Scientist: The target is the NACHT C-terminal Alpha/Beta domain-containing protein from Microcoleaceae.

Target sequence: MGFRSYPDFYRAWHGLTETSPLIQTLNLAQLPQILQAQLIETNLHQTLQLLCIDGSKFDNRDNPAADIYLQLVKKHHCPKSTEGTPRTLTELKIYWQLLDWEKHPILIFYEEAKPQGFSQTFLDSLTRFEATICVITHSPHPTIPTFSPQDPHLIQTIMTWLQRTILET

Starting minibinder: SDMDEIVEMLLKSPPEKLSMKVYVLALELRSNGKTPEETKEALKEVKKRFEKESKNPKSVKELRKAVETVIEWIDIMIEEEKRAAQ

Co-folded model of the target and the binder:
Amino acid sequence: MGFRSYPDFYRAWHGLTETSPLIQTLNLAQLPQILQAQLIETNLHQTLQLLCIDGSKFDNRDNPAADIYLQLVKKHHCPKSTEGTPRTLTELKIYWQLLDWEKHPILIFYEEAKPQGFSQTFLDSLTRFEATICVITHSPHPTIPTFSPQDPHLIQTIMTWLQRTILET
Amino acid sequence: SDMDEIVEMLLKSPPEKLSMKVYVLALELRSNGKTPEETKEALKEVKKRFEKESKNPKSVKELRKAVETVIEWIDIMIEEEKRAAQ
Repeated sequence: MGFRSYPDFYRAWHGLTETSPLIQTLNLAQLPQILQAQLIETNLHQTLQLLCIDGSKFDNRDNPAADIYLQLVKKHHCPKSTEGTPRTLTELKIYWQLLDWEKHPILIFYEEAKPQGFSQTFLDSLTRFEATICVITHSPHPTIPTFSPQDPHLIQTIMTWLQRTILET
Repeated sequence: SDMDEIVEMLLKSPPEKLSMKVYVLALELRSNGKTPEETKEALKEVKKRFEKESKNPKSVKELRKAVETVIEWIDIMIEEEKRAAQ
């Protein structure tokens, strides 16, 4: 009965029109918390699991597999790999494919501070993941959904994309 | 058209997911700026198209129930907004 009551629907409907405080384009540190609050407000947190990955500290911009893995394990409580830390995006993809999910996982790549953008090599590699992914970046990509960190309606844009993702899944 | 795409996505869905997807469709319409009245009319059209095109009686039952439930919630919400505006 969770999200299927009138009070929950009322809260969800009205939550979609009230935007969180504007996120500064150079500092998206609040993005994961704001998105999670919006999921809870709209009861989508019962269907989706957000996996926000901060790219601002990637050691190797073309091959951030170890950095992504560590965030999945330490921040998002994914199980440790039985094969050790993935050293390549191909190894990370294999680790990802072996995970079990109770909710639909959503990977959101962003830069928490001082954005430098994501390498084209990295973005191209994401196309080979069998995962729902978006990237907060200025550069469009033909396959991976990208959203501008300077969009004053960034939270609403992501939420609308998440809703369509649920409909498609 | 966007309506065709929506109906096709719902027709491909297993019956057990339809209630959640109707709920999310209402939220997507809201996110796209639709009023409660416009959302209700869109849901009625989805129900009409789905009932005509679906070949799965369980899916028709689930979608009809979900659409009617959300429309009932929208009607309650419209009435509450009218009272709040007085």

Colleague: All structures and outcomes here are a model's predictions, plausible but unconfirmed by measurement.

Scientist: The first trial gives the binder glutamine in place of Lys21 and glutamate in place of Lys34. Lys21 rests on the target's Leu167 and hydrogen-bonds to its backbone, while Lys34 grazes the target's Trp13. True or false: predicted binding stays about equal?

Colleague: False; it is far worse, and the model cannot place the variant reliably. Glutamine may be too short for that backbone bond, though either change could be responsible.

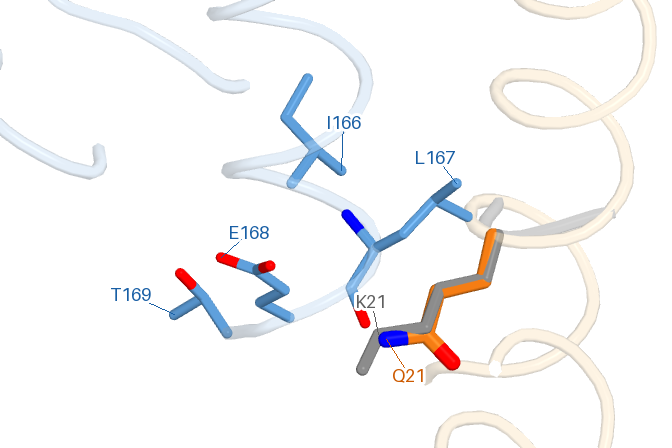
Glutamine at binder position 21, overlaid on the earlier pose near the target's Leu167, with the old side chain gray, the new one orange and target residues blue. Only one of the repeated predictions is pictured each time, with dashes for its possible hydrogen bonds; a bond that most other predictions lack is treated as absent in the text.

Scientist: Next come arginine in place of Lys21 and asparagine in place of Arg30. The binder's Arg30 lies against the target's Trp13, Leu16 and Thr17, hydrogen-bonding to Thr17 and the Trp13 backbone. Plainly, is this predicted to help or harm?

Colleague: It harms greatly, leaving no dependable binding position. Asparagine probably lacks arginine's reach, but the two changes cannot be separated.

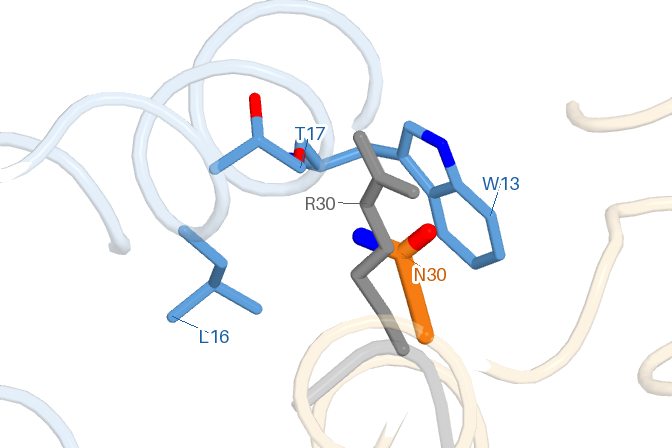
Asparagine at binder position 30, overlaid on the earlier pose near the target's Trp13, Leu16 and Thr17.

Scientist: What is the predicted verdict on glutamine in place of Ser19 with leucine in place of Pro36? On the binder, Ser19 has no steady partner, and Pro36 in helix 3 touches the target's Trp13.

Colleague: Beneficial, so this becomes the current lead. Gln19 reaches the target's Arg4, and Leu36 keeps the Trp13 contact. The binder's Ala26 also meets the target's Phe9, although its Glu80 lets go of the target's Tyr6. Longer reach at 19 or a larger greasy surface at 36 could explain the gain.

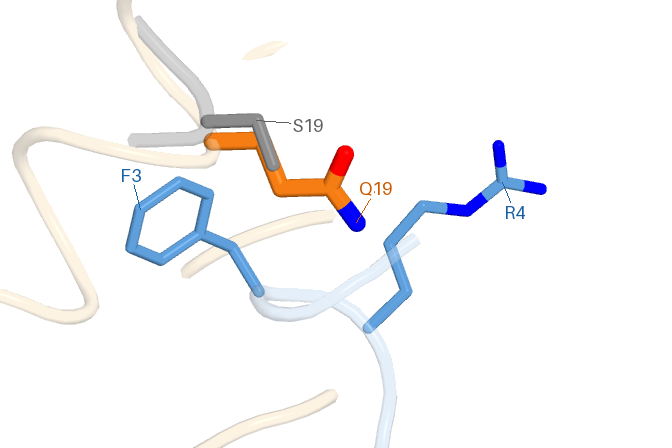
Glutamine at binder position 19, with the target's Phe3 and Arg4.

Scientist: Take glutamate in place of both Gln19 and Arg30, which contact the target's Arg4 and its Trp13 and Leu16, respectively. Is less affinity expected than for the current lead?

Colleague: Yes, far less, and the docking becomes uncertain. Negative charge may suit position 30 poorly, since backbone carbonyls need hydrogen-bond donors, but Glu19 could contribute too.

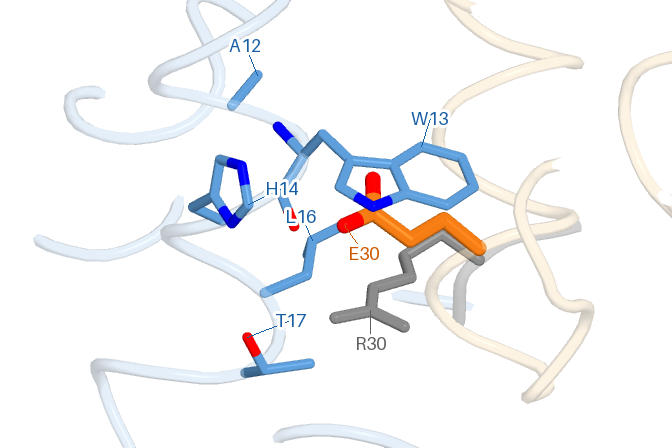
Glutamate at binder position 30, overlaid on the earlier pose near the target's Trp13 and Leu16.

Scientist: Now phenylalanine in place of Arg30 and glutamate in place of Thr39, both binder neighbors of the target's Trp13. I claim predicted binding matches the current lead.

Colleague: False; it is much worse, with no trustworthy arrangement. Phenylalanine's side chain cannot donate a hydrogen bond, and glutamate brings charge beside a largely nonpolar ring. Either might be costly.

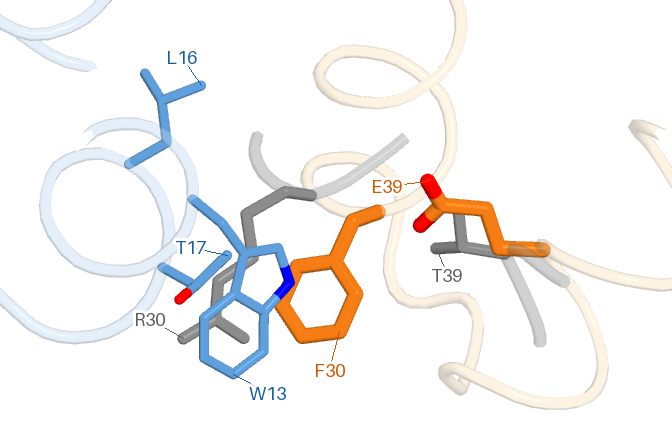
Phenylalanine at binder position 30 and glutamate at 39, with the target's Trp13, Leu16 and Thr17.

Scientist: In helix 2, the binder's Tyr23 nestles against the target's Phe3 and Phe9 and hydrogen-bonds to its Thr42 backbone. Does methionine in place of Tyr23 help or harm in the model?

Colleague: It harms badly. Met23 keeps only Phe3. The binder's Leu27 picks up Phe3, but its Met20 loses that contact and its Gln19 leaves the target's Arg4. Tyrosine apparently earns its place by combining a ring for aromatic neighbors with a hydroxyl for the backbone.

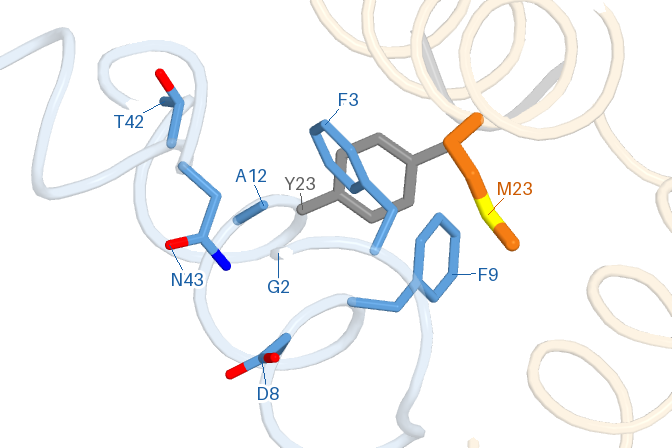
Methionine at binder position 23, with the target's Phe3, Phe9 and Thr42.

Scientist: Your verdict on leucine in place of Thr39, beside the target's Trp13, with valine in place of Trp73? The binder's Trp73, in helix 4, covers the target's Arg4, Ser5, Tyr6 and Phe9.

Colleague: Strongly detrimental by prediction, and no convincing complex emerges. Leucine might crowd Trp13, or valine, branched close to the backbone, might suit the helix poorly.

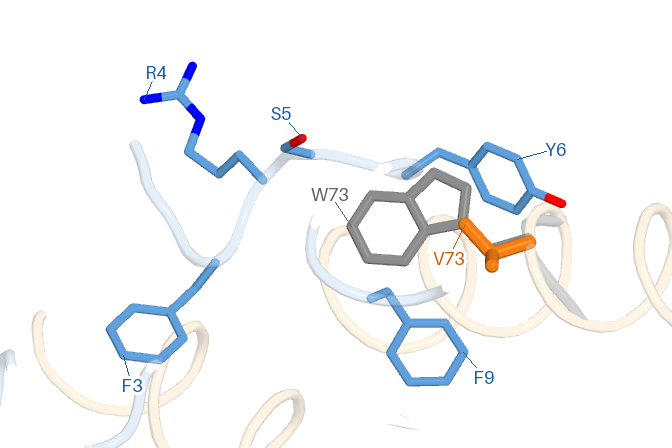
Valine at binder position 73, overlaid on the earlier pose near the target's Arg4, Tyr6 and Phe9.

Scientist: Consider histidine in place of Lys21 and tryptophan in place of Arg30, where the old residues bond to the target's backbone at Leu167 and Trp13. Does modelled affinity fall below the current lead's?

Colleague: Yes, steeply, and the binder's placement is unresolved. Rigid rings perhaps cannot reach those backbone atoms as long, flexible chains do.

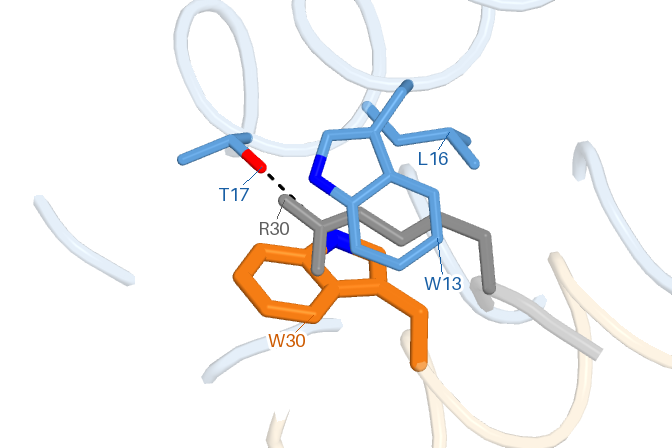
Tryptophan at binder position 30, with the target's Trp13, Leu16 and Thr17.

Scientist: Arginine in place of Lys21, by the target's Leu167, now comes with leucine in place of Ile76, which touches the target's Tyr6. True or false: predicted binding equals the current lead's?

Colleague: False; it is far weaker, again without a reliable fit. Both changes are conservative, so positive charge alone may not suffice at 21. Still, Lys21 is never changed alone in these trials.

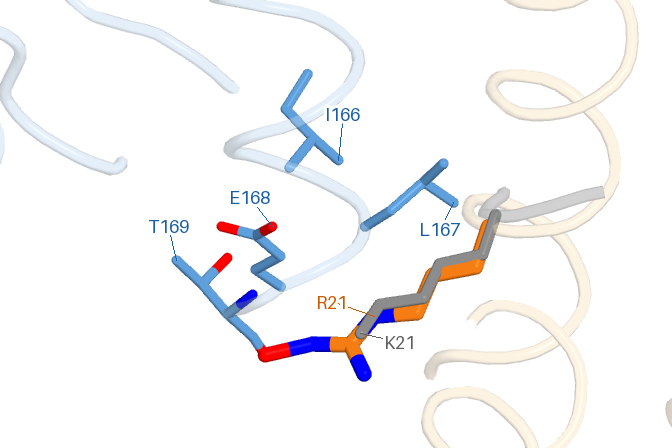
Arginine at binder position 21, with the target's Ile166 through Thr169.

Scientist: What about lysine in place of Arg30, against the target's Trp13 and Leu16, and asparagine in place of Trp73, over its Arg4, Ser5, Tyr6 and Phe9? Predicted help or harm?

Colleague: Help, and the current lead takes both. Lys30 keeps Trp13 and Leu16, trading the backbone bond for one to the target's Thr17. Asn73 retains Tyr6 and Phe9. The target's Arg4 now meets the binder's Thr69, though it also nears the like-charged Lys65. Lysine plausibly preserves the long, positive chain, and a large ring at 73 seems dispensable, but neither can claim the gain alone.

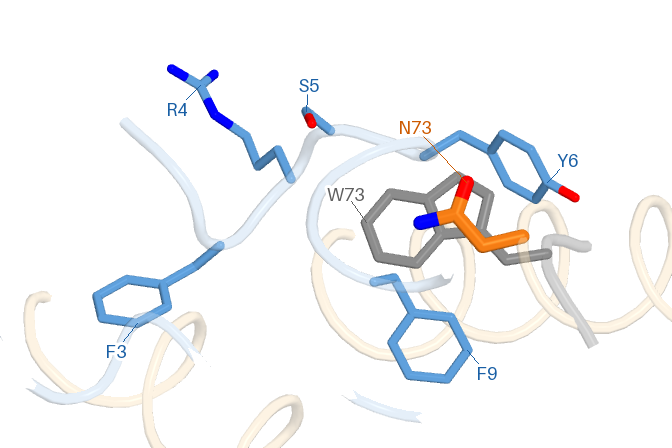
Asparagine at binder position 73, with the target's Arg4, Tyr6 and Phe9.

Scientist: The binder's Leu27 sits against the target's Ala12 and Leu16, and its Glu28 forms a salt bridge with the target's Arg164. Verdict on tyrosine in place of Leu27 and methionine in place of Glu28?

Colleague: Heavily detrimental in the prediction, with no settled binding mode. Tyrosine may overfill the space at 27, though Met28's share is unknown.

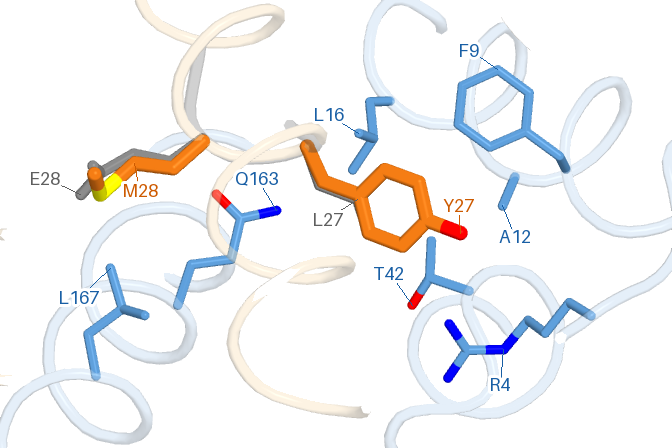
Tyrosine at binder position 27 and methionine at 28, with the target's Ala12, Leu16 and Gln163.

Scientist: In the current lead, the binder's Glu80 again hydrogen-bonds to the target's Tyr6. Is leucine in place of Glu80 expected to lower affinity?

Colleague: Yes, greatly. Leu80 only brushes Tyr6 and cannot accept its hydrogen bond. That may matter, but an earlier lead does without the bond, so the contacts don't fully explain the drop.

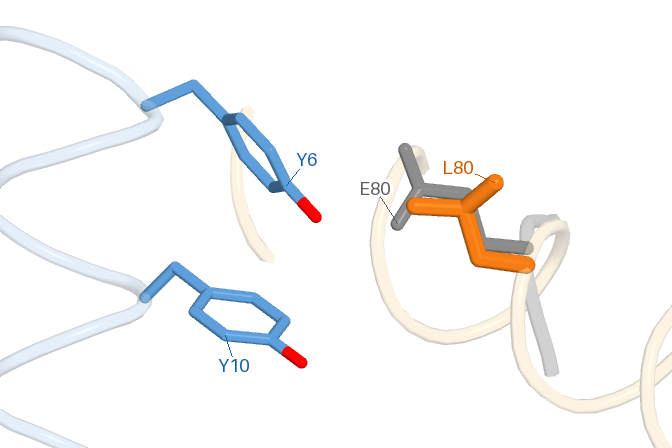
Leucine at binder position 80, with the target's Tyr6 and Tyr10.

Scientist: Then methionine in place of Leu27, the neighbor of the target's Ala12 and Leu16. I claim predicted binding is unchanged.

Colleague: False; it is worse. Met27 keeps Leu16 but leaves Ala12 for the target's Thr42 and Leu44. The binder's Tyr23 takes up Ala12, and its Ala26 loses the target's Phe9. Compact, branched leucine probably fits this space more snugly.

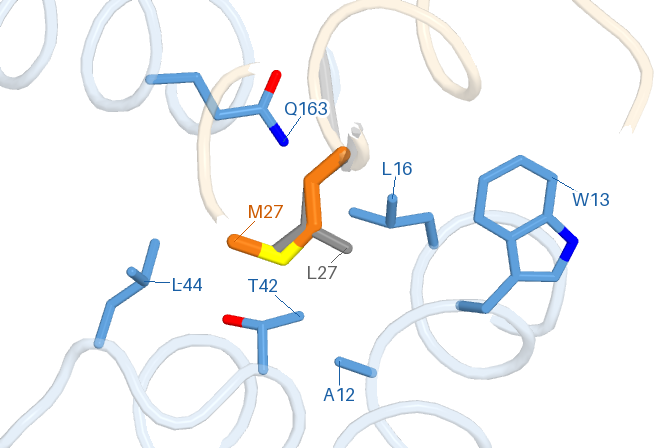
Methionine at binder position 27, with the target's Leu16, Thr42 and Leu44.

Scientist: Pair methionine in place of Leu27 with leucine in place of Glu28, the salt-bridge partner of the target's Arg164. Does that help or harm the current lead's predicted binding?

Colleague: Neither, really, so the lead stays. Met27 sits as before, Leu28 leans on the target's Gln163, and the binder's Met20 and Glu80 settle against the target's Thr47 and Tyr6, respectively. Since Met27 alone is worse, Leu28 appears to compensate, suggesting that packing can outweigh this salt bridge.

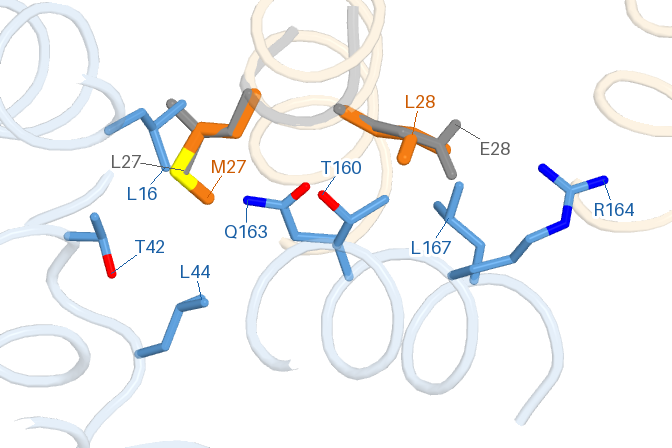
Methionine at binder position 27 and leucine at 28, with the target's Leu16, Gln163 and Arg164.

Scientist: And the verdict on lysine in place of Glu28 with histidine in place of Glu80, the partners of the target's Arg164 and Tyr6?

Colleague: Predicted to be very detrimental. His80 still bonds to Tyr6, and Lys28 touches the target's Leu167. However, the binder's Glu5 loses its own salt bridge to Arg164, and its Gln19 and Met20 slip off the target's Arg4 and Phe3. Positive charge near Arg164 is a likely culprit, though not an isolated one.

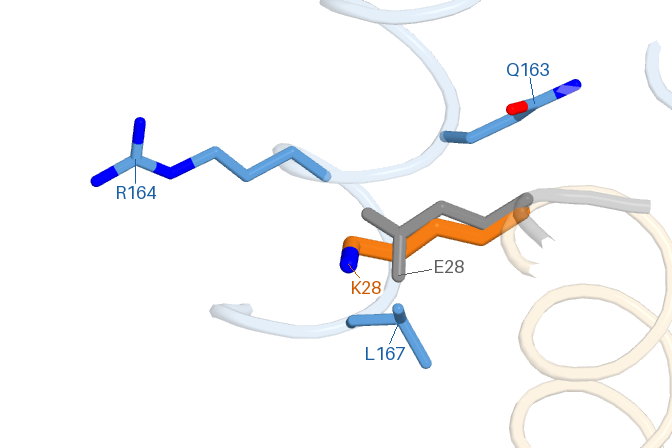
Lysine at binder position 28, with the target's Gln163, Arg164 and Leu167.

Scientist: With tyrosine in place of Glu28, which pairs with the target's Arg164, is predicted affinity lower than the current lead's?

Colleague: No, it is higher, and the change is carried forward. Tyr28 lies along the target's helix against Thr160, Gln163, Arg164 and Leu167, and hydrogen-bonds to Arg164. The binder's Ser31 also meets Thr160. The ring likely adds broad packing while preserving a polar link.

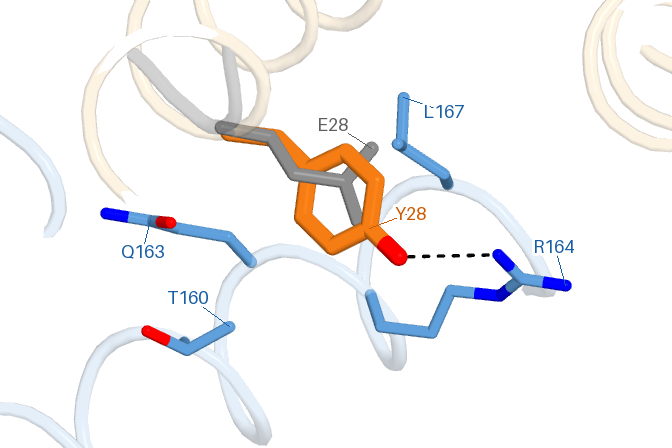
Tyrosine at binder position 28, with the target's Thr160, Gln163, Arg164 and Leu167.

Scientist: Take proline in place of Asp2, which forms a salt bridge from helix 1 to the target's Arg164, and lysine in place of Ile74, which touches its Phe9. True or false: predicted binding equals the current lead's?

Colleague: False; it is worse. Neither new residue holds a steady contact. The binder's Lys30 gains a bond to the target's Thr17, but its Gln19 loses the target's Phe3 and Arg4, and its Tyr23 loses Phe9. Both the lost charge pair and the lost hydrophobic contact may contribute.

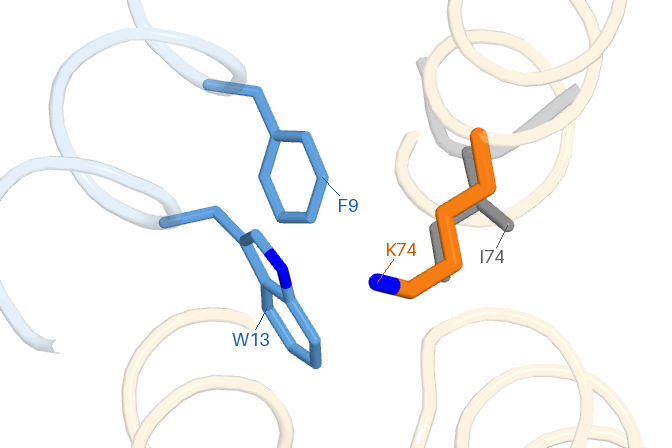
Lysine at binder position 74, with the target's Phe9 and Trp13.

Scientist: Which design comes out best?

Colleague: The one carrying Gln19, Tyr28, Lys30, Leu36 and Asn73. It has a confidently modelled interface and is predicted to bind far better than the start.

Its sequence: SDMDEIVEMLLKSPPEKLQMKVYVLALYLKSNGKTLEETKEALKEVKKRFEKESKNPKSVKELRKAVETVIENIDIMIEEEKRAAQ

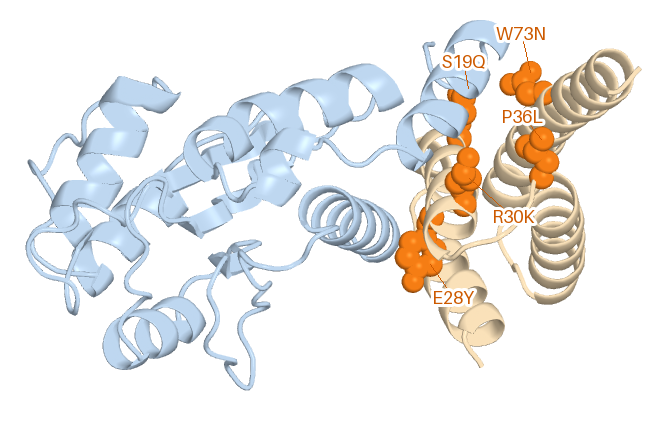
The whole final complex, with the target pale blue, the binder pale orange and side chains that differ from the start as orange spheres.

Scientist: So what does this target want?

Colleague: The predictions favor mostly nonpolar cover for the target's Tyr6, Phe9, Trp13 and Leu16, supplied by the binder's Tyr23, Leu27, Leu36, Ile74 and Met77. On the target's helix around Arg164 and Leu167, they favor the binder's Met9 and Val24, a tyrosine ring at 28, and acids at 2 and 5. The binder's Tyr23 and Glu80 also provide hydrogen bonds, as do long, positive side chains at 21 and 30, with lysine preferred at both. Glutamine at 19 and asparagine at 73 fit, although their evidence, like that for 2, 21, 30, 36 and 74, comes from paired changes.

The clearest things to avoid are methionine at 23, methionine alone at 27 and leucine at 80. More tentatively, the predictions disfavor replacing Lys21 or Thr39, short, acidic or aromatic residues at 30, and positive charge at 28, beside the target's Arg164.